Tuning a minibinder against an SCO family protein

The binder covers a surface made largely of loops, where hydrophobic side chains lie among exposed backbone groups. This surface belongs to the target, an SCO family protein from a Gemmatimonadota bacterium.

Target sequence: MNPTSQHSIRWTAGRAVRIAALAACLGLSSNACRVEAPERTQAEERASATGYRGILLADAEPRPDFVLTDVNGDALDFRSDTEGKLALLFFGYTFCPDICPVHMASLAAVKRDLSIEEQRRMRVIFVTADPRRDTPERLRDWLGNFDTDFVGLRGSEAEVDRIMLSLGLPAAIRDTAAGPDYAVGHASQVIAFPPGDGFRVIYPFGTRQADWQHDLPRLLDP

The 63-residue starting binder: MLDIDFEKVEKAFEKVDPKYKPYVLSYEKKTINGRPIVVFVVAYVNKKGKIVHVVFFTLPLKK

Here is the predicted structure of the unmutated complex.
């Protein structure tokens, strides 16, 4: 994808048009046009100096304080049970055709190349946005195809939506009226919470395994 | 002719904390493994004009 030539402000139906700072060059000409970002914080500047391949979000609040149920029926408190570790949080569903499995496969492959000590200092956490179809057994089996240590979490649709909203993600769009094979619209990024918090790094769909290979060791020791 | 349900997407983003202003930077239709999708890139800007959050929202489209 050529990001500088493809990004533009889009609006339909007469809704208010929001000016996109990231696309200020309007794709007209400038694949070399710098995205003019707002003023950065000290935490954001520090993380940028390390050269993360993901999208840095500085000024981050501590990792979220929520409790959901894992695939074994046990409560997992996201903040306390991941404290001091690299947490990689993703909201998806097992009937997702390619986006969710690509993230999981890339993370699993790179994790296996880390030292055992590094592996113990990280958690990959998958929260299903589709608890109706993602039973504990299905979610456990699906995640186990990638890595048996990946954590699968479930809650009610309303509970998961509230957690997503608290992270600045929109609620899932579950088109259940379309029948049993309904699709789910959802945020498709992985959110990285480094040890000690202070910033976050966003990894969109399309993040390559090489990008994870570059970033995971750096996220473990920021 | 677009088959994107922009109203559903706008409603989903309206529920996000109102202290942040969401801006749709772009959207792109893609076909992944035979399934058409659209990916929205949305930035949230604080009162100082700083981008404080980015969301990549994926919505499967009907065939």
């Amino acid at each position: 994808m050529n990001p500088t030539s493809q990004h533009s402000i889009r609006w339909t139906a007469g809704r208010a048009v929001r000016i996109a700072a990231l696309a200020a060059c309007l794709g007209l000409s400038s694949n070399a046009c710098r995205v003019e970002a707002p003023e950065r914080t000290q935490a954001e500047e520090r993380a940028s100096a390390t050269g993360y391949r993901g999208i840095l979000l500085a000024d981050a609040e501590p990792r979220p304080d929520f409790v959901l149920t894992d695939v074994n029926g046990d409560a997992l408190d996201f903040r306390s049970d991941t404290e001091g570790k690299l947490a990689l949080l993703f909201f998806g569903y097992t009937f997702c055709p390619d986006i969710c499995p690509v993230h999981m496969a890339s993370l699993a492959a790179v994790k296996r190349d880390l030292s055992i000590e590094e592996q113990r200092r990280m958690r990959v956490i998958f929260v299903t946005a589709d608890p109706r179809r993602d039973t504990p057994e299905r979610l456990r089996d699906w995640l186990g195809n990638f890595d048996t240590d990946f954590v699968g979490l479930r809650g009610s649709e309303a509970e998961v939506d509230r957690i997503m909203l608290s992270l600045g993600l929109p609620a899932a769009i579950r088109d259940t009226a379309a029948g049993p094979d309904y699709a789910v619209g959802h945020a498709s990024q992985v959110i990285a919470f480094p040890p000690g918090d202070g910033f976050r790094v966003i990894y969109p769909f399309g993040t390559r395994q090489a990008d994870w290979q570059h970033d995971l060791p750096r996220l473990l020791d920021p | 002719m677009l088959d994107i349900d922009f109203e559903k997407v706008e409603k989903a983003f309206e529920k996000v904390d109102p202290k942040y202003k969401p801006y749709v930077l772009s959207y792109e239709k893609k076909t992944i493994n035979g399934r058409p999708i659209v990916v929205f890139v949305v930035a949230y800007v604080n009162k100082k004009g700083k981008i404080v959050h980015v969301v990549f929202f994926t919505l499967p489209l009907k065939k």

All structures and binding outcomes here are computed predictions, not laboratory measurements. Each mutant is built from and compared with the current lead, the best design so far. Binder residues are spelled out, while three-letter names such as Pro170 belong to the target.

Problem: A mutant changes glutamate 28 to glutamine, phenylalanine 56 to leucine and phenylalanine 57 to isoleucine. The glutamate has no steady target contact. In the binder's third strand, phenylalanine 56 touches Ile55, Ile202 and Pro204, and phenylalanine 57 touches Pro170, Ile173, Gly185 and His186. Would binding get stronger?

Solution: No, it is predicted to weaken greatly. The mutant cannot be placed reliably. Losing both rings is a plausible cause, but the mutations are not separated here.

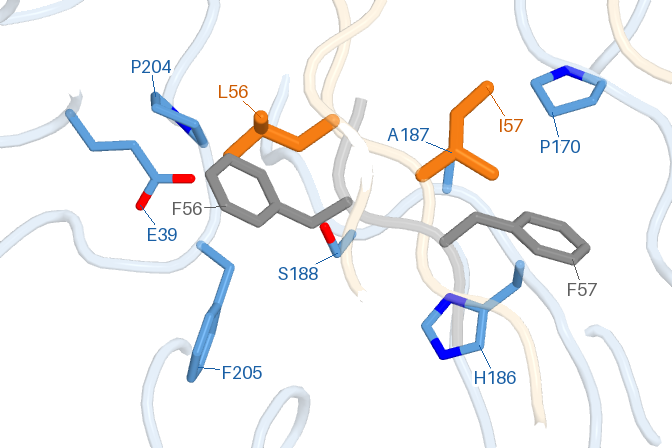
Phenylalanine 56 to leucine and phenylalanine 57 to isoleucine near Pro170 and Pro204, with old side chains gray, new ones orange and target residues blue. Each close-up shows one of several predicted models, with close polar atoms joined by dashes; the text goes by what most predictions agree on, which may be fewer bonds.

Problem: Suppose we change phenylalanine 13 to serine, tyrosine 23 to phenylalanine and asparagine 33 to tryptophan. The first rests on Pro170 from the binder's helix, the second has no lasting contact, and the third hydrogen-bonds to Asp98 from a loop. Is that an upgrade?

Solution: No, a predicted downgrade. Serine only grazes Pro170, tryptophan leans on Asp98 without the hydrogen bond, and the shifted binder loses bonds to Gly168 and Gln189. Any of these losses could contribute.

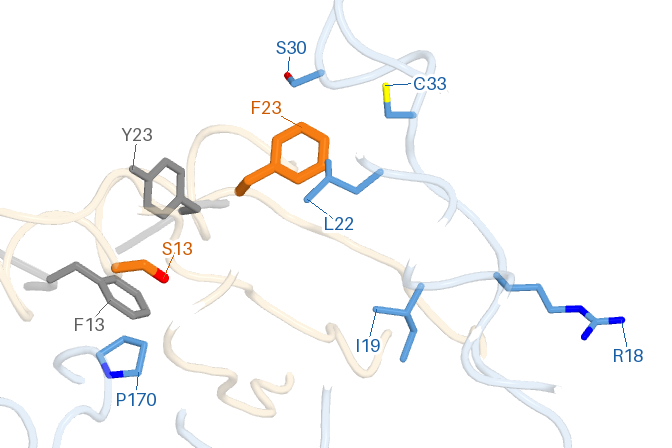
Tyrosine 23 to phenylalanine and phenylalanine 13 to serine, with Arg18, Leu22 and Pro170.

Problem: Isoleucine 32, in the first strand, lies against Asp98 and Phe205. Is isoleucine 32 to aspartate bad news for binding?

Solution: No, the prediction is neither good nor bad, and the lead stays. Aspartate hydrogen-bonds to the backbone of Asp98 and Ile99, but repulsion from the negative Asp98 may cancel that gain.

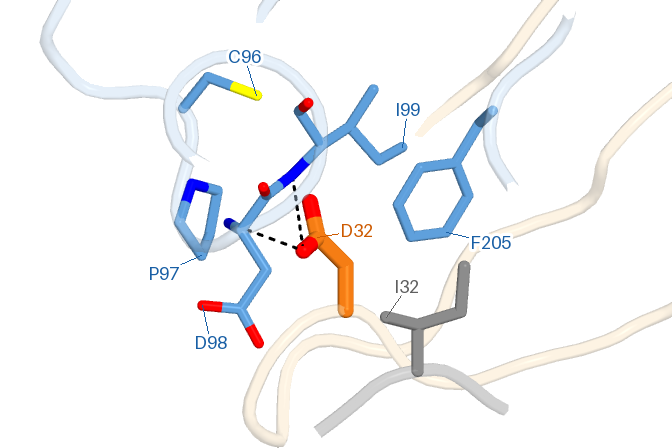
Isoleucine 32 to aspartate, with Pro97, Asp98, Ile99 and Phe205.

Problem: Arginine 35, in the second strand, rests against Pro97. What's the verdict on arginine 35 to threonine?

Solution: Unfavorable, with much weaker predicted binding. No trustworthy pose emerges. Threonine may be too short to reach Pro97, though that contact hardly explains so large a drop.

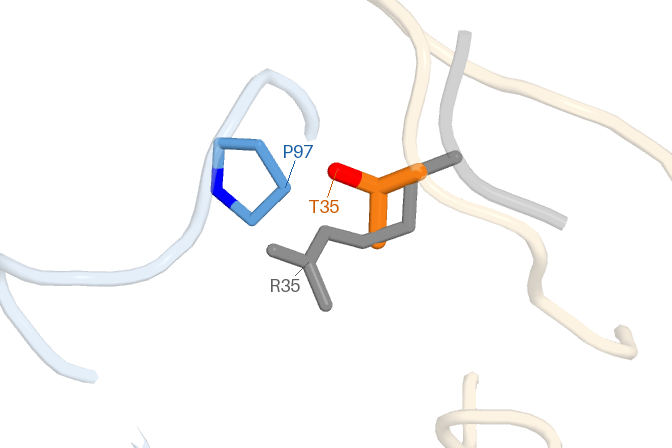
Arginine 35 to threonine beside Pro97, with the mutant overlaid on the earlier pose.

Problem: Phenylalanine 56 sits on Ile55, Ile202 and Pro204, and its backbone bonds to Ser188 and Gln189. Is the interaction likely to be reinforced by phenylalanine 56 to leucine alone?

Solution: No, it is predicted to be undermined. Leucine keeps the backbone bonds and Pro204 but loses both target isoleucines, suggesting that this hydrophobic patch needs the reach of a broad ring.

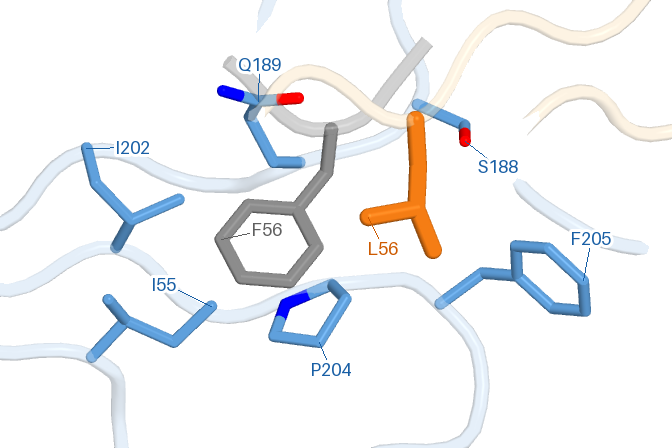
Phenylalanine 56 to leucine, with Ile55, Ile202 and Pro204.

Problem: Histidine 53, in the third strand, touches Gly168 and hydrogen-bonds to the Leu167 backbone. If the binder carried histidine 53 to asparagine, would binding get stronger?

Solution: Yes, it is predicted to get stronger, and this mutant becomes the current lead. Asparagine bonds to the Gly168 backbone, while tyrosine 44 gives up its bond there and lysine 15 leaves Leu165. The compact amide may fit this stretch of backbone better.

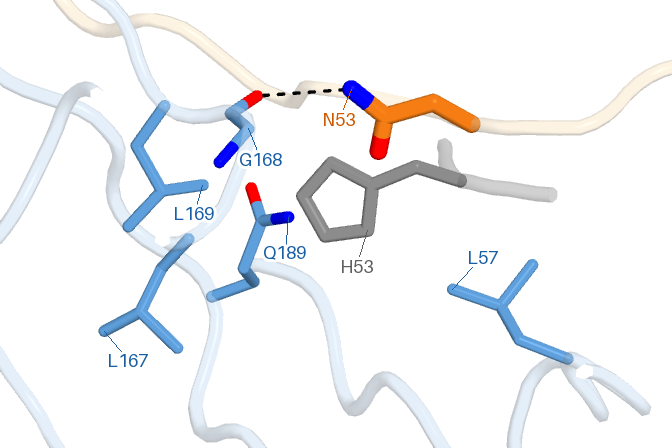
Histidine 53 to asparagine, with Leu167, Gly168 and Leu169.

Problem: Suppose we change glutamate 7 to isoleucine, glutamate 10 to alanine and phenylalanine 57 to isoleucine. These helix glutamates have no steady contacts, while the ring touches Pro170, Ile173, Gly185 and His186. Is that an upgrade?

Solution: No, a large predicted downgrade. Isoleucine 57 gains Ala187 but loses Ile173 and Gly185, and valine 55 slips off Pro170. The missing ring is the likeliest cause, although it is not tested alone.

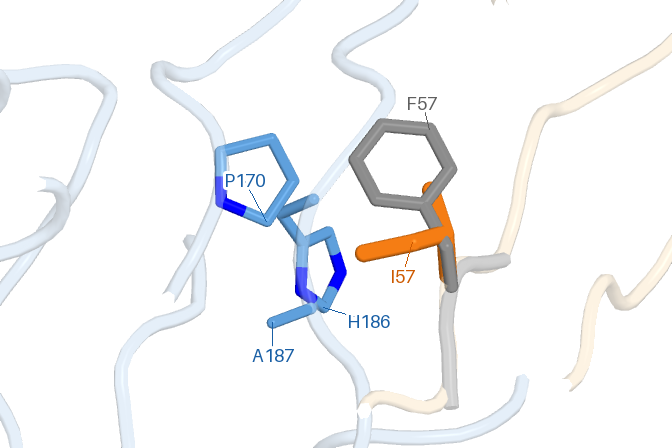
Phenylalanine 57 to isoleucine near Pro170, His186 and Ala187, with the old binder overlaid on the new pose.

Problem: A mutant combines glutamate 10 to leucine, valine 24 to isoleucine and phenylalanine 56 to leucine. Only the phenylalanine has steady contacts, its ring now on Ile55 and Pro204. Is this bad news?

Solution: Yes, it is bad news for predicted binding. Positions 10 and 24 remain unengaged, and leucine 56 loses Ile55. As with the single mutant, lost packing probably matters.

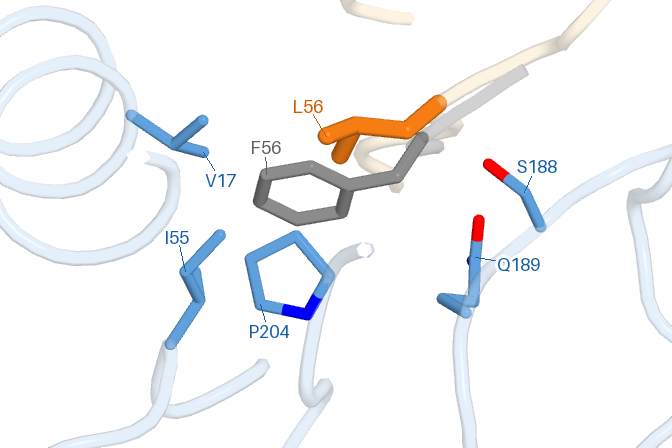
Phenylalanine 56 to leucine, with Val17, Ile55 and Pro204.

Problem: What's the verdict on phenylalanine 56 to lysine, which replaces the ring on Ile55 and Pro204 with a flexible, charged chain?

Solution: Unfavorable, with far weaker computed binding. Lysine reaches Phe205 and bonds to its backbone, but loses Ile55. A charge probably suits this oily patch poorly.

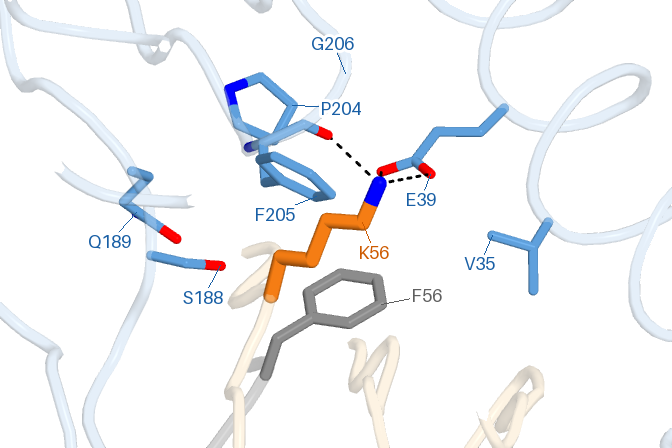
Phenylalanine 56 to lysine, with Ser188, Pro204 and Phe205.

Problem: Valine 16, in the helix, touches Gly168 and Pro170, the backbone of valine 54 bonds to Gln189, and phenylalanine 56 covers Ile55 and Pro204. Is the interaction reinforced by valine 16 to leucine, valine 54 to serine and phenylalanine 56 to isoleucine?

Solution: No, it is predicted to be badly undermined. Leucine 16 trades Pro170 for Leu165, serine 54 only brushes Gln189, and isoleucine 56 misses Ile55. Asparagine 53 and threonine 58 also lose hydrogen bonds. A loosened third strand seems to outweigh gains elsewhere, including a salt bridge from lysine 8 to Asp175.

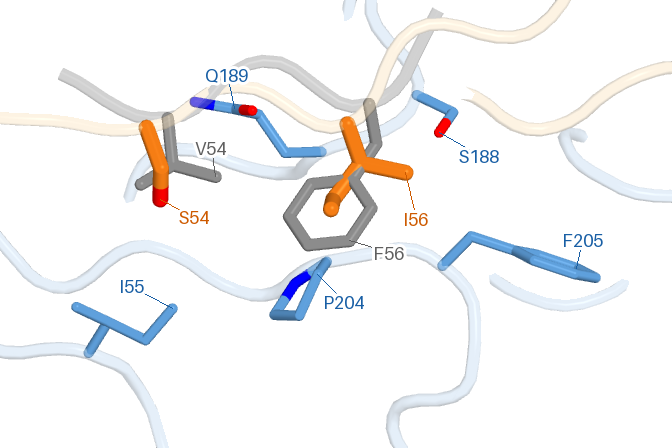
Phenylalanine 56 to isoleucine and valine 54 to serine, with Ile55, Gln189 and Pro204.

Problem: Alanine 12, in the helix, touches Ile173, leucine 25 has no steady contact, and phenylalanine 56 meets Ile55 and Pro204. With alanine 12 to leucine, leucine 25 to glutamate and phenylalanine 56 to tryptophan, would binding get stronger?

Solution: No, predicted binding stays about the same, and the lead is kept. Tryptophan holds Ile55 and adds Phe205, and leucine 12 adds Pro170 and Ala171, but threonine 58 leaves Ile99. Another aromatic ring appears tolerable at 56, at least in this combination.

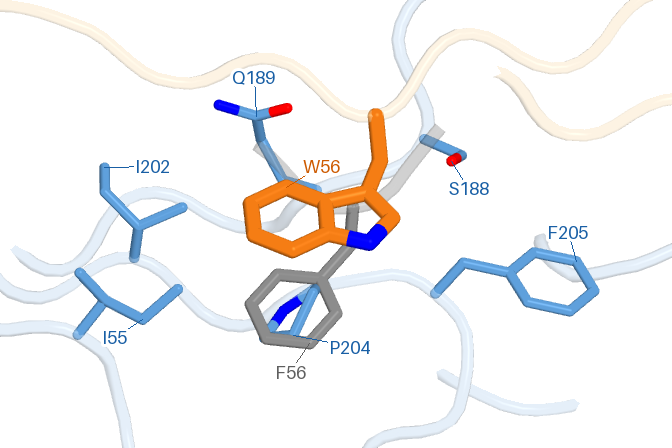
Phenylalanine 56 to tryptophan, with Ile55, Pro204 and Phe205.

Problem: Suppose we change valine 54 to isoleucine, phenylalanine 57 to tyrosine and leucine 59 to isoleucine. The valine's backbone bonds to Gln189, the ring touches Pro170, Ile173, Gly185 and His186, and the leucine skims Ile173 and Gly185. Is that an upgrade?

Solution: Yes, a predicted upgrade, and all three mutations join the current lead. Isoleucine 54 reaches the target's Ile55, while position 59 stays marginal. Tyrosine keeps the ring's packing, adds Ala187 and hydrogen-bonds to the backbone of Ala171, Ile173 and Gly185. Both its hydroxyl and the added bulk at 54 may help.

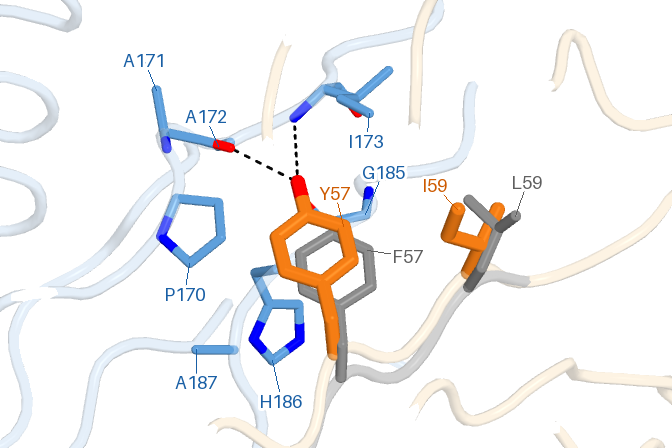
Phenylalanine 57 to tyrosine and leucine 59 to isoleucine, with Ala171, Ile173 and Gly185.

Problem: Valine 55, in the third strand, nestles against Leu169 and Pro170. Is valine 55 to serine bad news?

Solution: Yes, very bad news for modelled binding. Serine makes only glancing contact with these residues, Gly168 and Gln189. It is probably too small and polar for the site.

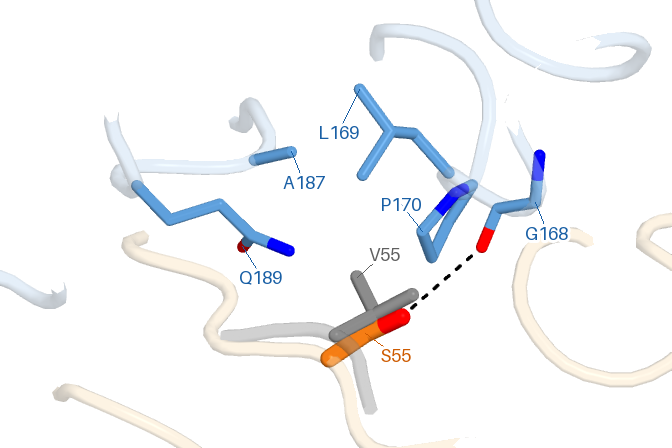
Valine 55 to serine, with Leu169, Pro170 and Gln189.

Problem: In the current lead, glutamate 10 grazes Trp11. What's the verdict on glutamate 10 to aspartate?

Solution: Neutral. Predicted binding is essentially unchanged, and the mutation is not kept. Aspartate touches Ser8 and bonds to the Ile9 backbone. These and other gains may be offset as valines 16 and 55 lose Leu169.

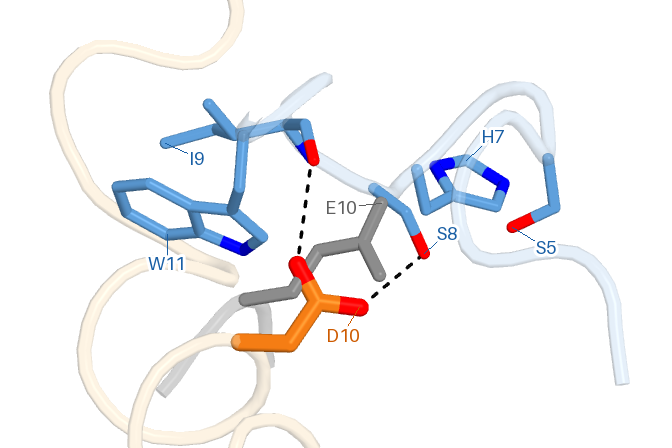
Glutamate 10 to aspartate, with Ser8, Ile9 and Trp11.

Problem: Phenylalanine 6, in the helix, lies on Trp11, proline 22 has no steady contact, and tyrosine 57 packs and bonds between the loops bearing Ile173 and Gly185. Is the interaction reinforced by phenylalanine 6 to threonine, proline 22 to leucine and tyrosine 57 to leucine?

Solution: No, it is expected to be undermined. Neither threonine 6 nor leucine 22 engages the target, and leucine 57 retains only Pro170 and His186, without the hydrogen bonds. Either lost ring could be responsible.

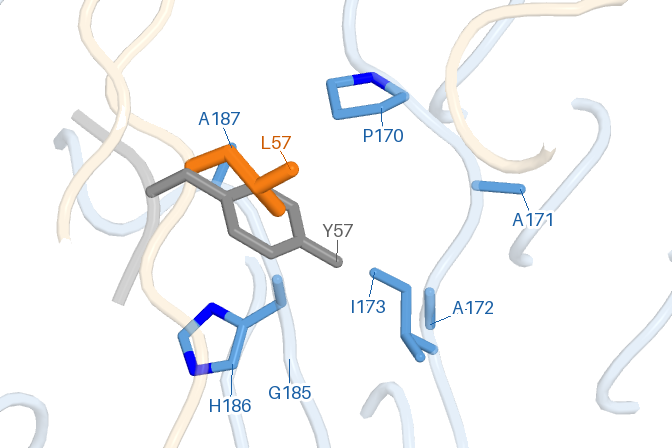
Tyrosine 57 to leucine, with Pro170, Ile173, Gly185 and His186.

Problem: Glutamate 7 lightly brushes the target's His7. If the binder carried glutamate 7 to aspartate, would binding get stronger?

Solution: No, it is predicted to weaken instead. The binder shifts and aspartate forms a salt bridge with Arg10, so the contacts do not explain the decline.

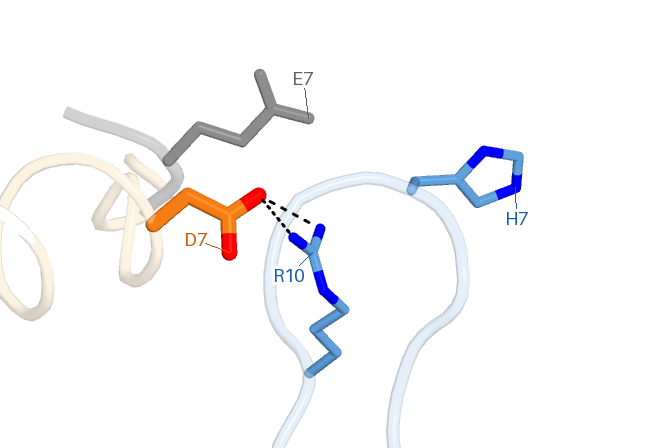
Glutamate 7 to aspartate, with His7 and Arg10.

The best design carries histidine 53 to asparagine, valine 54 to isoleucine, phenylalanine 57 to tyrosine and leucine 59 to isoleucine. It is predicted to bind far better than the start, with a confidently modelled interface.

Final sequence: MLDIDFEKVEKAFEKVDPKYKPYVLSYEKKTINGRPIVVFVVAYVNKKGKIVNIVFYTIPLKK

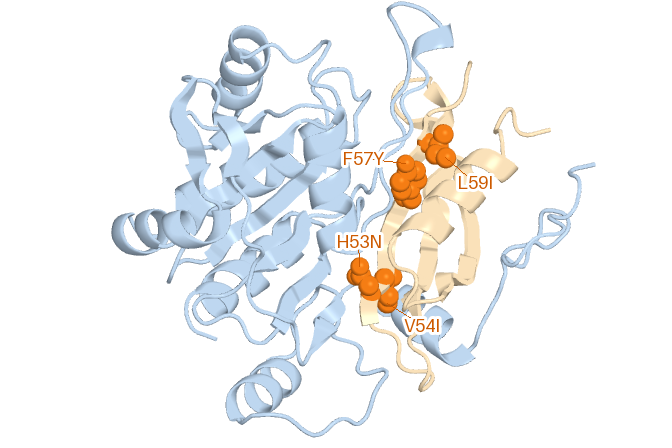
The final complex, with the target pale blue, the binder pale orange and the mutated side chains as orange spheres.

The predictions favor an interface built on the binder's third strand, whose backbone pairs with His186 and Ser188 through positions 58 and 56. Along it they prefer a small amide at 53, a hydrophobic side chain at 55 and probably 54, and aromatic rings at 56 and 57. The ring at 56 should reach Ile55, while tyrosine at 57 can also bond to the target's loop backbone. Around this core, they favor keeping arginine 35 and glutamate 7, and less certainly phenylalanines 6 and 13. They argue against serine at 55, aliphatic replacements for either central ring, and lysine at 56.